Sequence edits at the interface between a minibinder and a Capnocytophaga DUF4251 protein

The starting design is an 89-residue minibinder that lies against a largely strand-built surface of a DUF4251 domain-containing protein from Capnocytophaga. All structures and binding effects described here are computed, and none is measured.

Target sequence: MKKNILKLFLLLTFTAIISQKIHSQEIDVVNRSGSLIVLPTFNNIMLAFTDENFVYNIMSKYNYSQKEGFLVARSDDYYAIKTSSNKLLFRCLPIDKVFFALALKDYQRYVSPSPEEYEGEDGVTYVFERKTNGMILSITLIINKLGGDIFVTINKDI

Starting binder sequence: DDDDERVTLRLLLKIEIRRGGKVVPLERVLYIKVPRSLLKDDDKLRAFVEDNVEFYLEGRLDDDGDEIDVDVDVKYDEVRKRFRRRFRR

Modelled complex:
């Protein structure tokens, strides 16, 4: 599939999920002690997969730097993003409770109201999944004592 | 159909990070969903699991020259499978 056609298909898929024709082109951020941190909102997930300027905007507007394949915020706490054509990872260390509360609320609204929940000694994992337009969107939200990960994949329905 | 059913795999990642001659062991659990039919094709399952694990773990390398050896124990219900993989920067 050509790159332009894939991007359009993904945009249509996310638009169907959001249930609106118009979505924000603005990256959702929060100020953390003078540093602008990219939030793991559903809109930002959509932008990461559909906006060819996502990486450029994060680096140029919010001063993220590229380290070891991650986009890393210039902040005291560790906030990082890794992107590819079909995968996305948000990572924070230590855990940012507001960060993850926003994520949980968004993902319950847009992906699955009843995610699978797995509790272990080290923390909790939530698994969200939704099929739309022949694509499968999966989000694994991992909360540990030390920090958290949000691992997002979008794949053709196999 | 049972083969089209999506199922959640529990991946126990036994990780060794090789950093300047030292080995740092750690364990992580990652859950991913797959179609049940993938469980019947070990080569495709391994490729899918390794692709996801590589992406997930790559950012745990802090320095150039770090290597990660990962032993992946895949569990779904009573079915268990094990893969080993090395990643490096």
């Amino acid at each position: 599939m050509k790159k332009n056609i894939l991007k359009l298909f993904l945009l249509l898929t996310f638009t169907a999920i959001i249930s609106q024709k118009i979505h924000s082109q603005e990256i959702d951020v929060v100020n953390r002690s003078g540093s602008l941190i990219v939030l793991p909102t559903f809109n930002n997930i959509m932008l990461a997969f559909t906006d060819e300027n996502f990486v450029y905007n994060i680096m140029s507007k919010y001063n993220y730097s590229q380290k070891e394949g991650f986009l890393v915020a210039r902040s005291d706490d560790y906030y990082a993003i890794k992107t590819s054509s079909n995968k996305l990872l948000f990572r924070c260390l230590p855990i940012d409770k507001v960060f993850f509360a926003l994520a949980l609320k968004d993902y319950q609204r847009y992906v699955s109201p009843s995610p699978e929940e797995y509790e272990g000694e080290d923390g909790v994992t939530y698994v969200f999944e939704r099929k739309t337009n022949g694509m499968i969107l999966s989000i694994t939200l991992i909360i540990n004592k030390l920090g958290g990960d949000i691992f997002v994949t979008i794949n053709k329905d196999i | 159909d049972d083969d089209d059913e999506r199922v959640t795999l529990r991946l126990l990642l036994k990780i060794e990070i090789r950093r300047g001659g030292k080995v740092v062991p750690l364990e992580r659990v990652l859950y991913i969903k797959v179609p049940r039919s993938l469980l019947k094709d070990d080569d495709k399952l391994r490729a899918f699991v390794e692709d996801n694990v590589e992406f997930y773990l790559e950012g745990r390398l802090d320095d150039d020259g770090d290597e990660i050896d990962v032993d992946v124990d895949v569990k779904y219900d009573e079915v268990r499978k094990r893969f080993r993989r090395r990643f490096r920067r």

On the binder's first strand, R6 forms a salt bridge with target E129, while T8 hydrogen-bonds to target E116. On its second strand, L30 rests on target F151, Y31 lies against target Y118 and T125 with a backbone hydrogen bond to T140, and K33 pairs with target E116 and E129. The binder's second helix contributes D51, which pairs with target K87, and N52, F55 and Y56, which cover the area around target L89 and F151.

Each mutant is compared with the reference, meaning the best design so far. Edited positions always belong to the binder.

1. In the mutant with F to L at position 55 and D to Y at position 64, predicted recognition of the target is much poorer. Binder F55 ordinarily nestles among target K82, T83, K87, L88 and F151, whereas D64 sits in a loop with no lasting contact. The mutant cannot be placed reliably on the target. Losing the aromatic ring is a plausible cause, although the loop edit cannot be excluded.

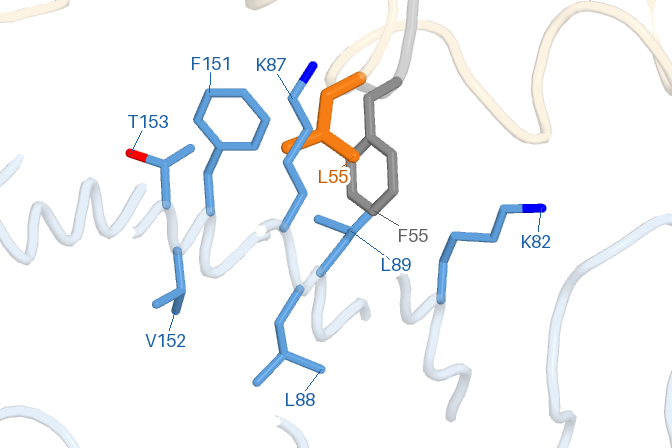
F to L at position 55 near target K82, K87 and F151, with the old side chain gray, the new one orange and target residues blue. The close-ups each come from a single predicted structure, whose polar contacts are dashed; the text goes by what most predictions agree on, which may be fewer bonds.

2. With L to N at position 30 and F to W at position 55 in place, predicted binding falls sharply. The polar N30 leaves target F151 and only grazes T140 and I142. W55 still meets target K82, K87 and F151 but gives up T83, L88 and the backbone hydrogen bond to K82. Binder N52 and Y56 also lose packing, suggesting that the helix no longer seats properly.

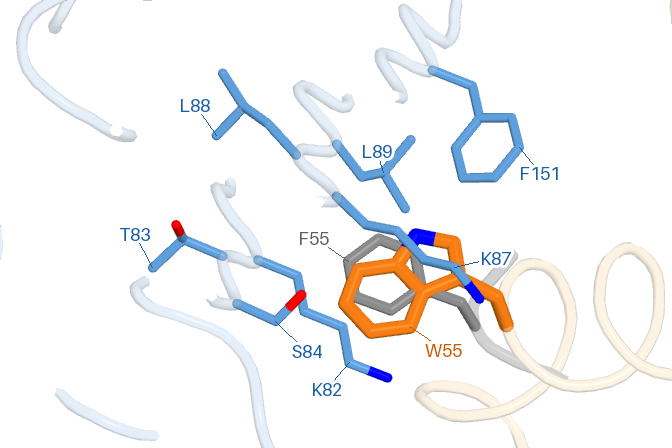
F to W at position 55, beside target K82, T83, K87, L88 and F151.

3. Once L to A at position 30, F to D at position 48 and Y to G at position 56 are introduced, the modelled interaction weakens. A30 does not reach target F151, and D48 loses a marginal contact with target N155. Glycine cannot replace the packing of Y56 against target L89, I142 and D149, or its hydrogen bond to D149. Binder N52 and F55 also come away from F151, so the cost probably reflects a general loss of nonpolar contact.

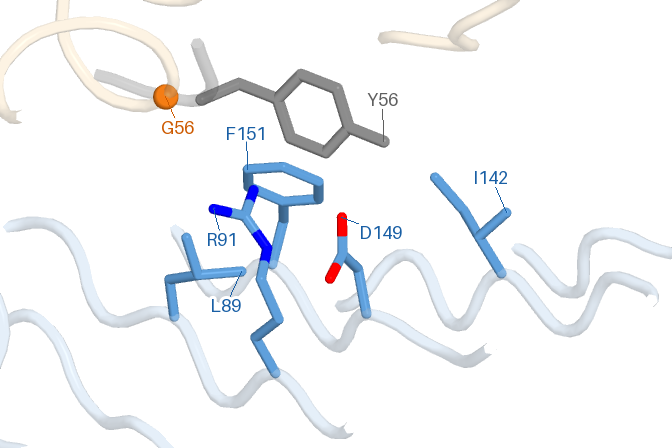
Y to G at position 56, with target L89, R91, I142, D149 and F151.

4. Consider E to W at position 58 with G to A at position 59. Predicted affinity is neither appreciably raised nor lowered. Both loop residues merely brush target F70 beforehand, and their replacements add only glancing contacts, W58 with target K82 and A59 with target Y78 and R91. Binder K33 loses its salt bridge to target E129. The added bulk seems to find no pocket, and the starting design remains the reference.

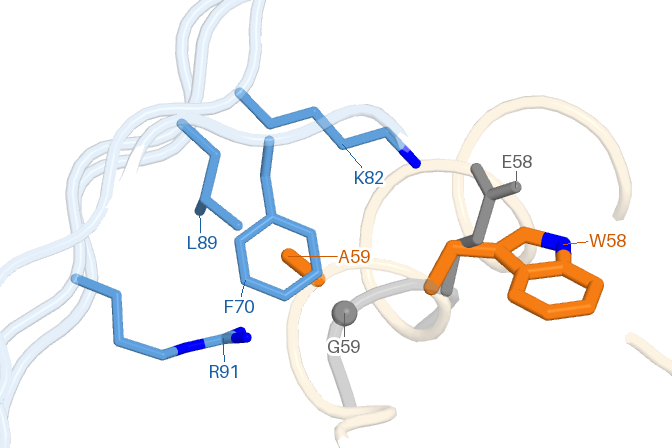
E to W at position 58 and G to A at position 59, near target F70, K82 and R91.

5. Predicted affinity after E to L at position 58 and D to R at position 63 stands above that of the reference. L58 lightly touches target K82 instead of F70, and R63 skims target E68, where D63 had no regular partner. Binder K33 again loses its bridge to target E129. These contacts do not explain the gain, though removing acidic residues near target E68 may help. Both edits are carried forward.

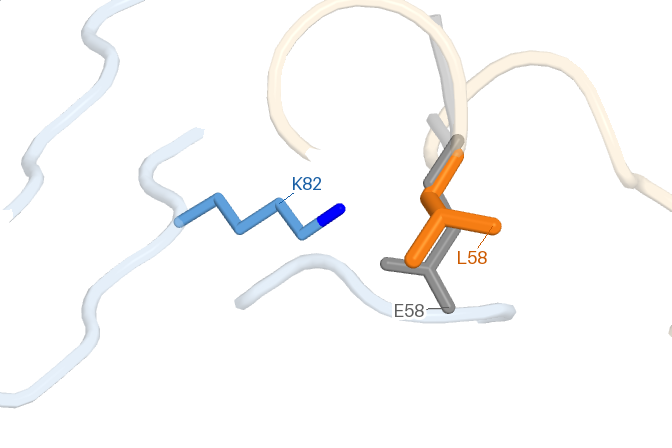
E to L at position 58, next to target K82.

6. With T to F at position 8 and Y to F at position 31, the binder is predicted to bind far less tightly. No dependable complex emerges. Both edits remove a hydroxyl group from residues that lie against target Y118, and that of T8 can supply its hydrogen bond to target E116. A ring at position 8 may also crowd this strand, but the two edits cannot be separated.

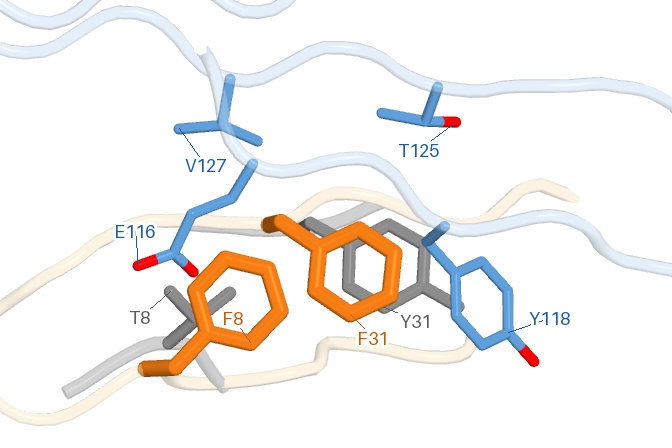
Y to F at position 31 and T to F at position 8, with target E116, Y118, T125 and V127.

7. In the mutant with Y to F at position 56 and L to A at position 58, predicted recognition is essentially intact. F56 loses the hydrogen bond to target D149 but retains the packing on L89, I142 and D149 and the backbone bond to R91. A58 settles against target F70 and K82, and binder D62 meets target E68, while binder F55 loses its backbone bond to K82. The ring at position 56 therefore seems more important than its hydroxyl. Neither edit is kept.

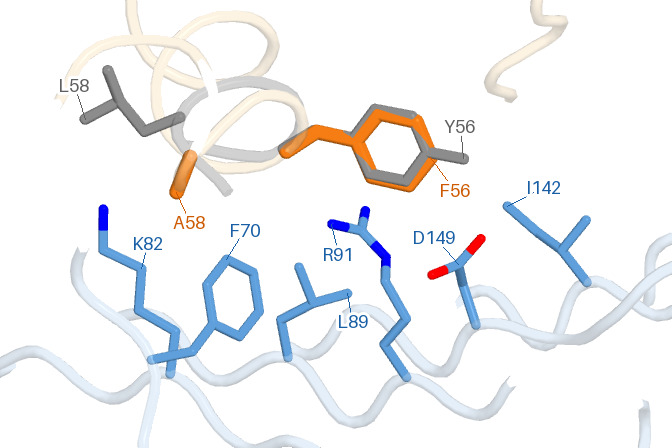
Y to F at position 56 and L to A at position 58, among target F70, K82, L89, I142 and D149.

8. With G to D at position 20 and K to R at position 33 in place, predicted binding rises. Position 20 stays clear of the target. In the reference, K33 bridges only to target E116, whereas R33 engages both E116 and E129, keeps the packing on V127 and reaches S138. Arginine's broad charged group suits such neighbouring carboxylates and is the likelier contributor, although binder R89 also gains a salt bridge to target E68. This mutant becomes the reference.

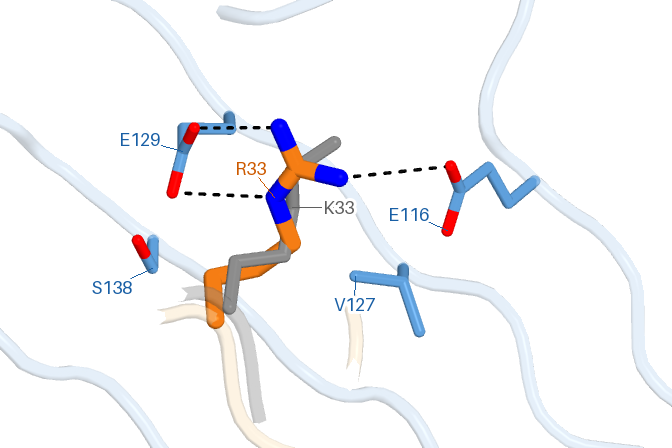
K to R at position 33, with target E116, V127, E129 and S138.

9. Once S to G at position 37, F to Y at position 48 and D to A at position 77 are introduced, the modelled interaction strengthens. Positions 37 and 77 make no persistent contact before or after. Where F48 only grazes target N155, Y48 hydrogen-bonds to it, as a hydroxyl can with an amide. That bond offers the most direct explanation, though it is not tested alone. All three edits are retained.

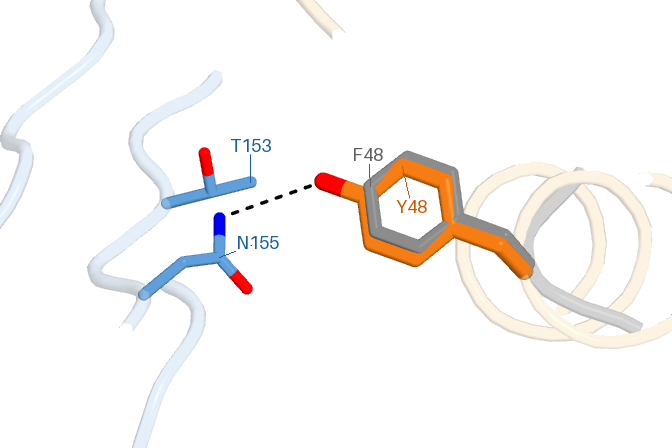
F to Y at position 48, beside target T153 and N155.

10. Consider F to V at position 55 with R to Q at position 60. Predicted affinity is greatly lowered. The short, branched V55 keeps target K87, F151 and the backbone bond to K82, but loses packing on K82, T83 and L88. In the current reference, R60 lies against target F70 and R91 and pairs with D149, whereas Q60 scarcely reaches R91. Binder L30 also leaves target F151, and binder L58 loses a backbone bond it has acquired to target K82. Valine plausibly underfills the phenylalanine's site.

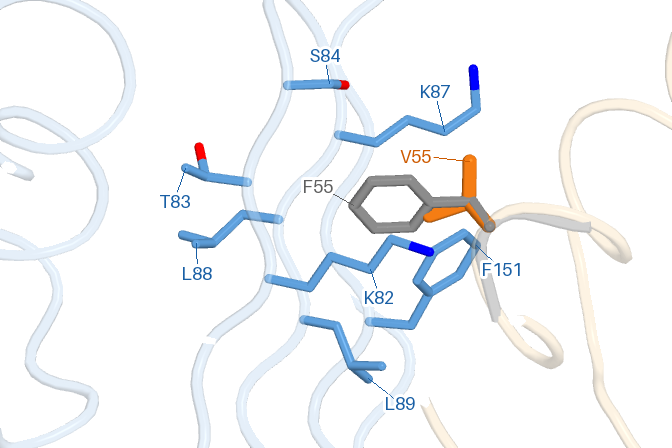
F to V at position 55, with target K82, T83, K87, L88 and F151.

11. Predicted affinity after D to N at position 2, L to G at position 58 and I to M at position 68 stands roughly level with that of the reference. Positions 2 and 68 remain away from the target. G58 trades the backbone bond to target K82 for a faint contact, and binder R60 slips off target F70. Leucine at position 58 thus appears dispensable, and the reference is unchanged.

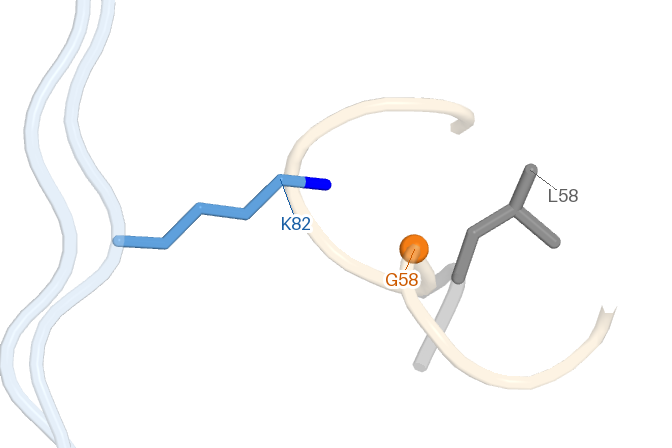
L to G at position 58, next to target K82.

12. With L to A at position 30 and Y to L at position 48, the binder is expected to bind much less tightly. A30 is too short to pack on target F151, and L48 has no polar group with which to bond to target N155. No other contact is noticeably lost, which suggests that one or both of these interactions matter considerably.

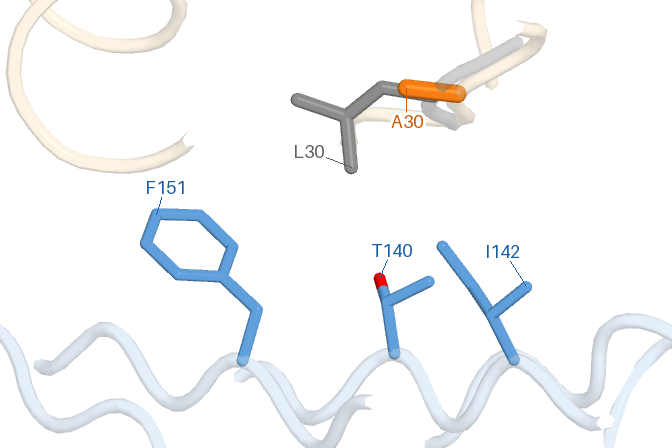
L to A at position 30, near target T140, I142 and F151.

13. In the mutant with N to E at position 52 and L to W at position 58, predicted recognition is poorer. E52 keeps the packing on target F151 and adds a salt bridge to K87 and a hydrogen bond to T153, while W58 preserves the backbone bond to target K82. The contacts do not account for the decline. Since tryptophan is tolerated in mutant 4, the cost may lie in partly burying a charge beside binder D51.

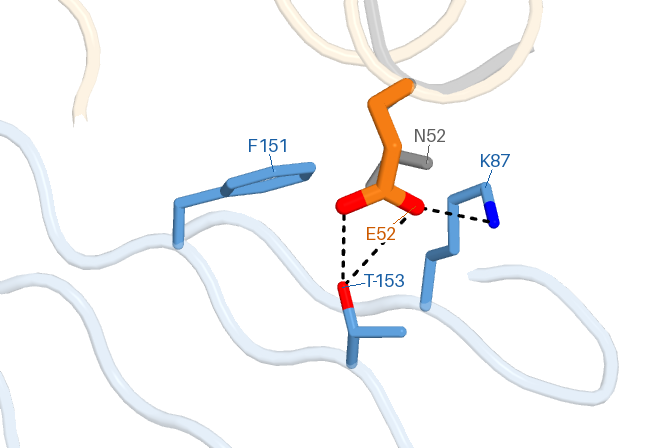
N to E at position 52, with target K87, F151 and T153.

14. With T to W at position 8 and F to Y at position 55 in place, predicted binding falls steeply. The mutant has no well-defined placement. Tryptophan replaces the small residue that bonds to target E116, and tyrosine brings a hydroxyl into the close packing around target K82, L88 and F151. Either could be responsible, as the earlier mutants at both positions also fare badly.

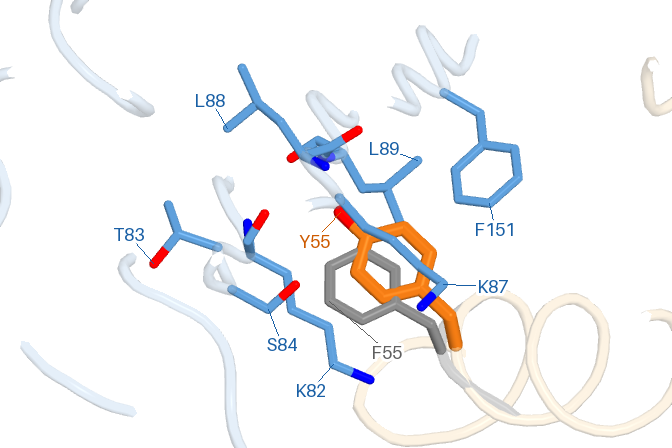
F to Y at position 55, laid onto the earlier design's pose, with target K82, K87, L88 and F151.

15. Once L to Y at position 30, R to N at position 33 and R to D at position 60 are introduced, the modelled interaction weakens markedly. Again no trustworthy complex is obtained. Tyrosine may be too large beside target F151, the neutral asparagine cannot form salt bridges with target E116 and E129, and aspartate reverses the charge facing target D149. The share of each edit is unresolved here.

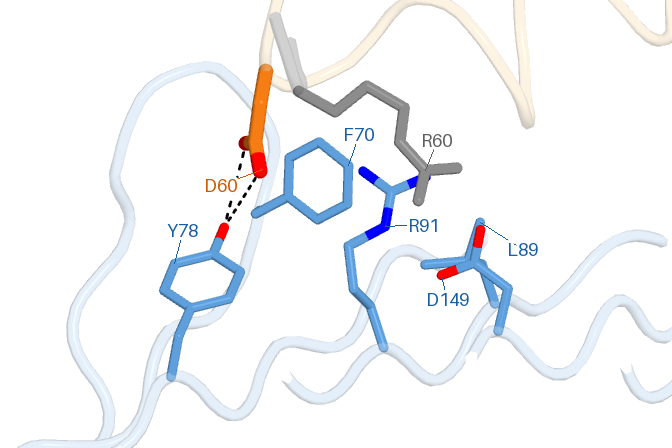
R to D at position 60, with target F70, R91 and D149.

16. Consider R to D at position 60 with R to T at position 89. Predicted affinity is largely unaltered. R60 pairs with target D149 but sits close to the like-charged R91, whereas D60 pairs with R91 and still packs on F70. T89 loses the bridge to target E68, while binder Y56 and A77 gain packing on target F151 and Y118, respectively. Position 60 seemingly accommodates either charge, which points to positions 30 and 33 in mutant 15. Neither edit is adopted.

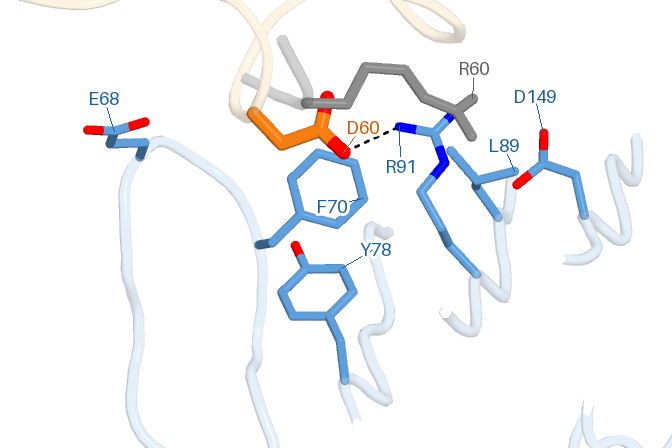
R to D at position 60, among target E68, F70, R91 and D149.

The best design overall is mutant 9, which accumulates D20, R33, G37, Y48, L58, R63 and A77. It is confidently placed on the target and predicted to bind far better than the starting design.

Final binder sequence: DDDDERVTLRLLLKIEIRRDGKVVPLERVLYIRVPRGLLKDDDKLRAYVEDNVEFYLLGRLDRDGDEIDVDVDVKYAEVRKRFRRRFRR

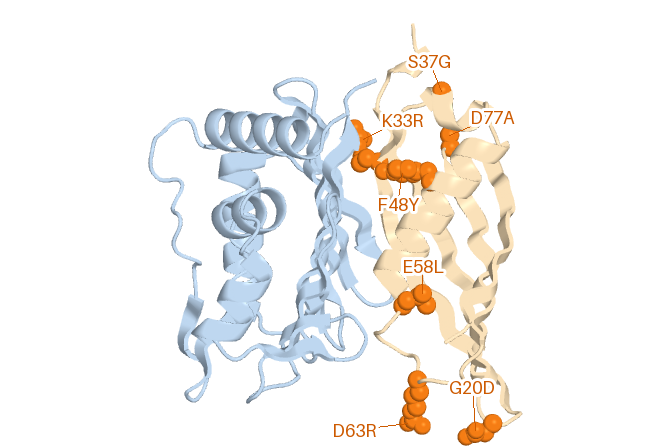
The final complex, with the target pale blue, the binder pale orange and side chains that differ from the start as orange spheres.

For this target, the predictions favor a nonpolar core around target F151 and L89, with polar partners at its margins, although every preference is inferred from combined edits. The core is best served by binder L30, F55 and an aromatic ring at position 56. Every mutant replacing L30 or F55 has weaker predicted binding, whether the new residue is smaller or larger. At the margins, the predictions favor binder R33 facing target E116 and E129, Y48 facing target N155, and retention of T8 and Y31 beside target Y118. Loop positions 58 and 60 are more permissive, the former in size and the latter in the sign of its charge. The predictions argue against large rings at position 8, glutamate at position 52, and the loss of side-chain packing at position 56.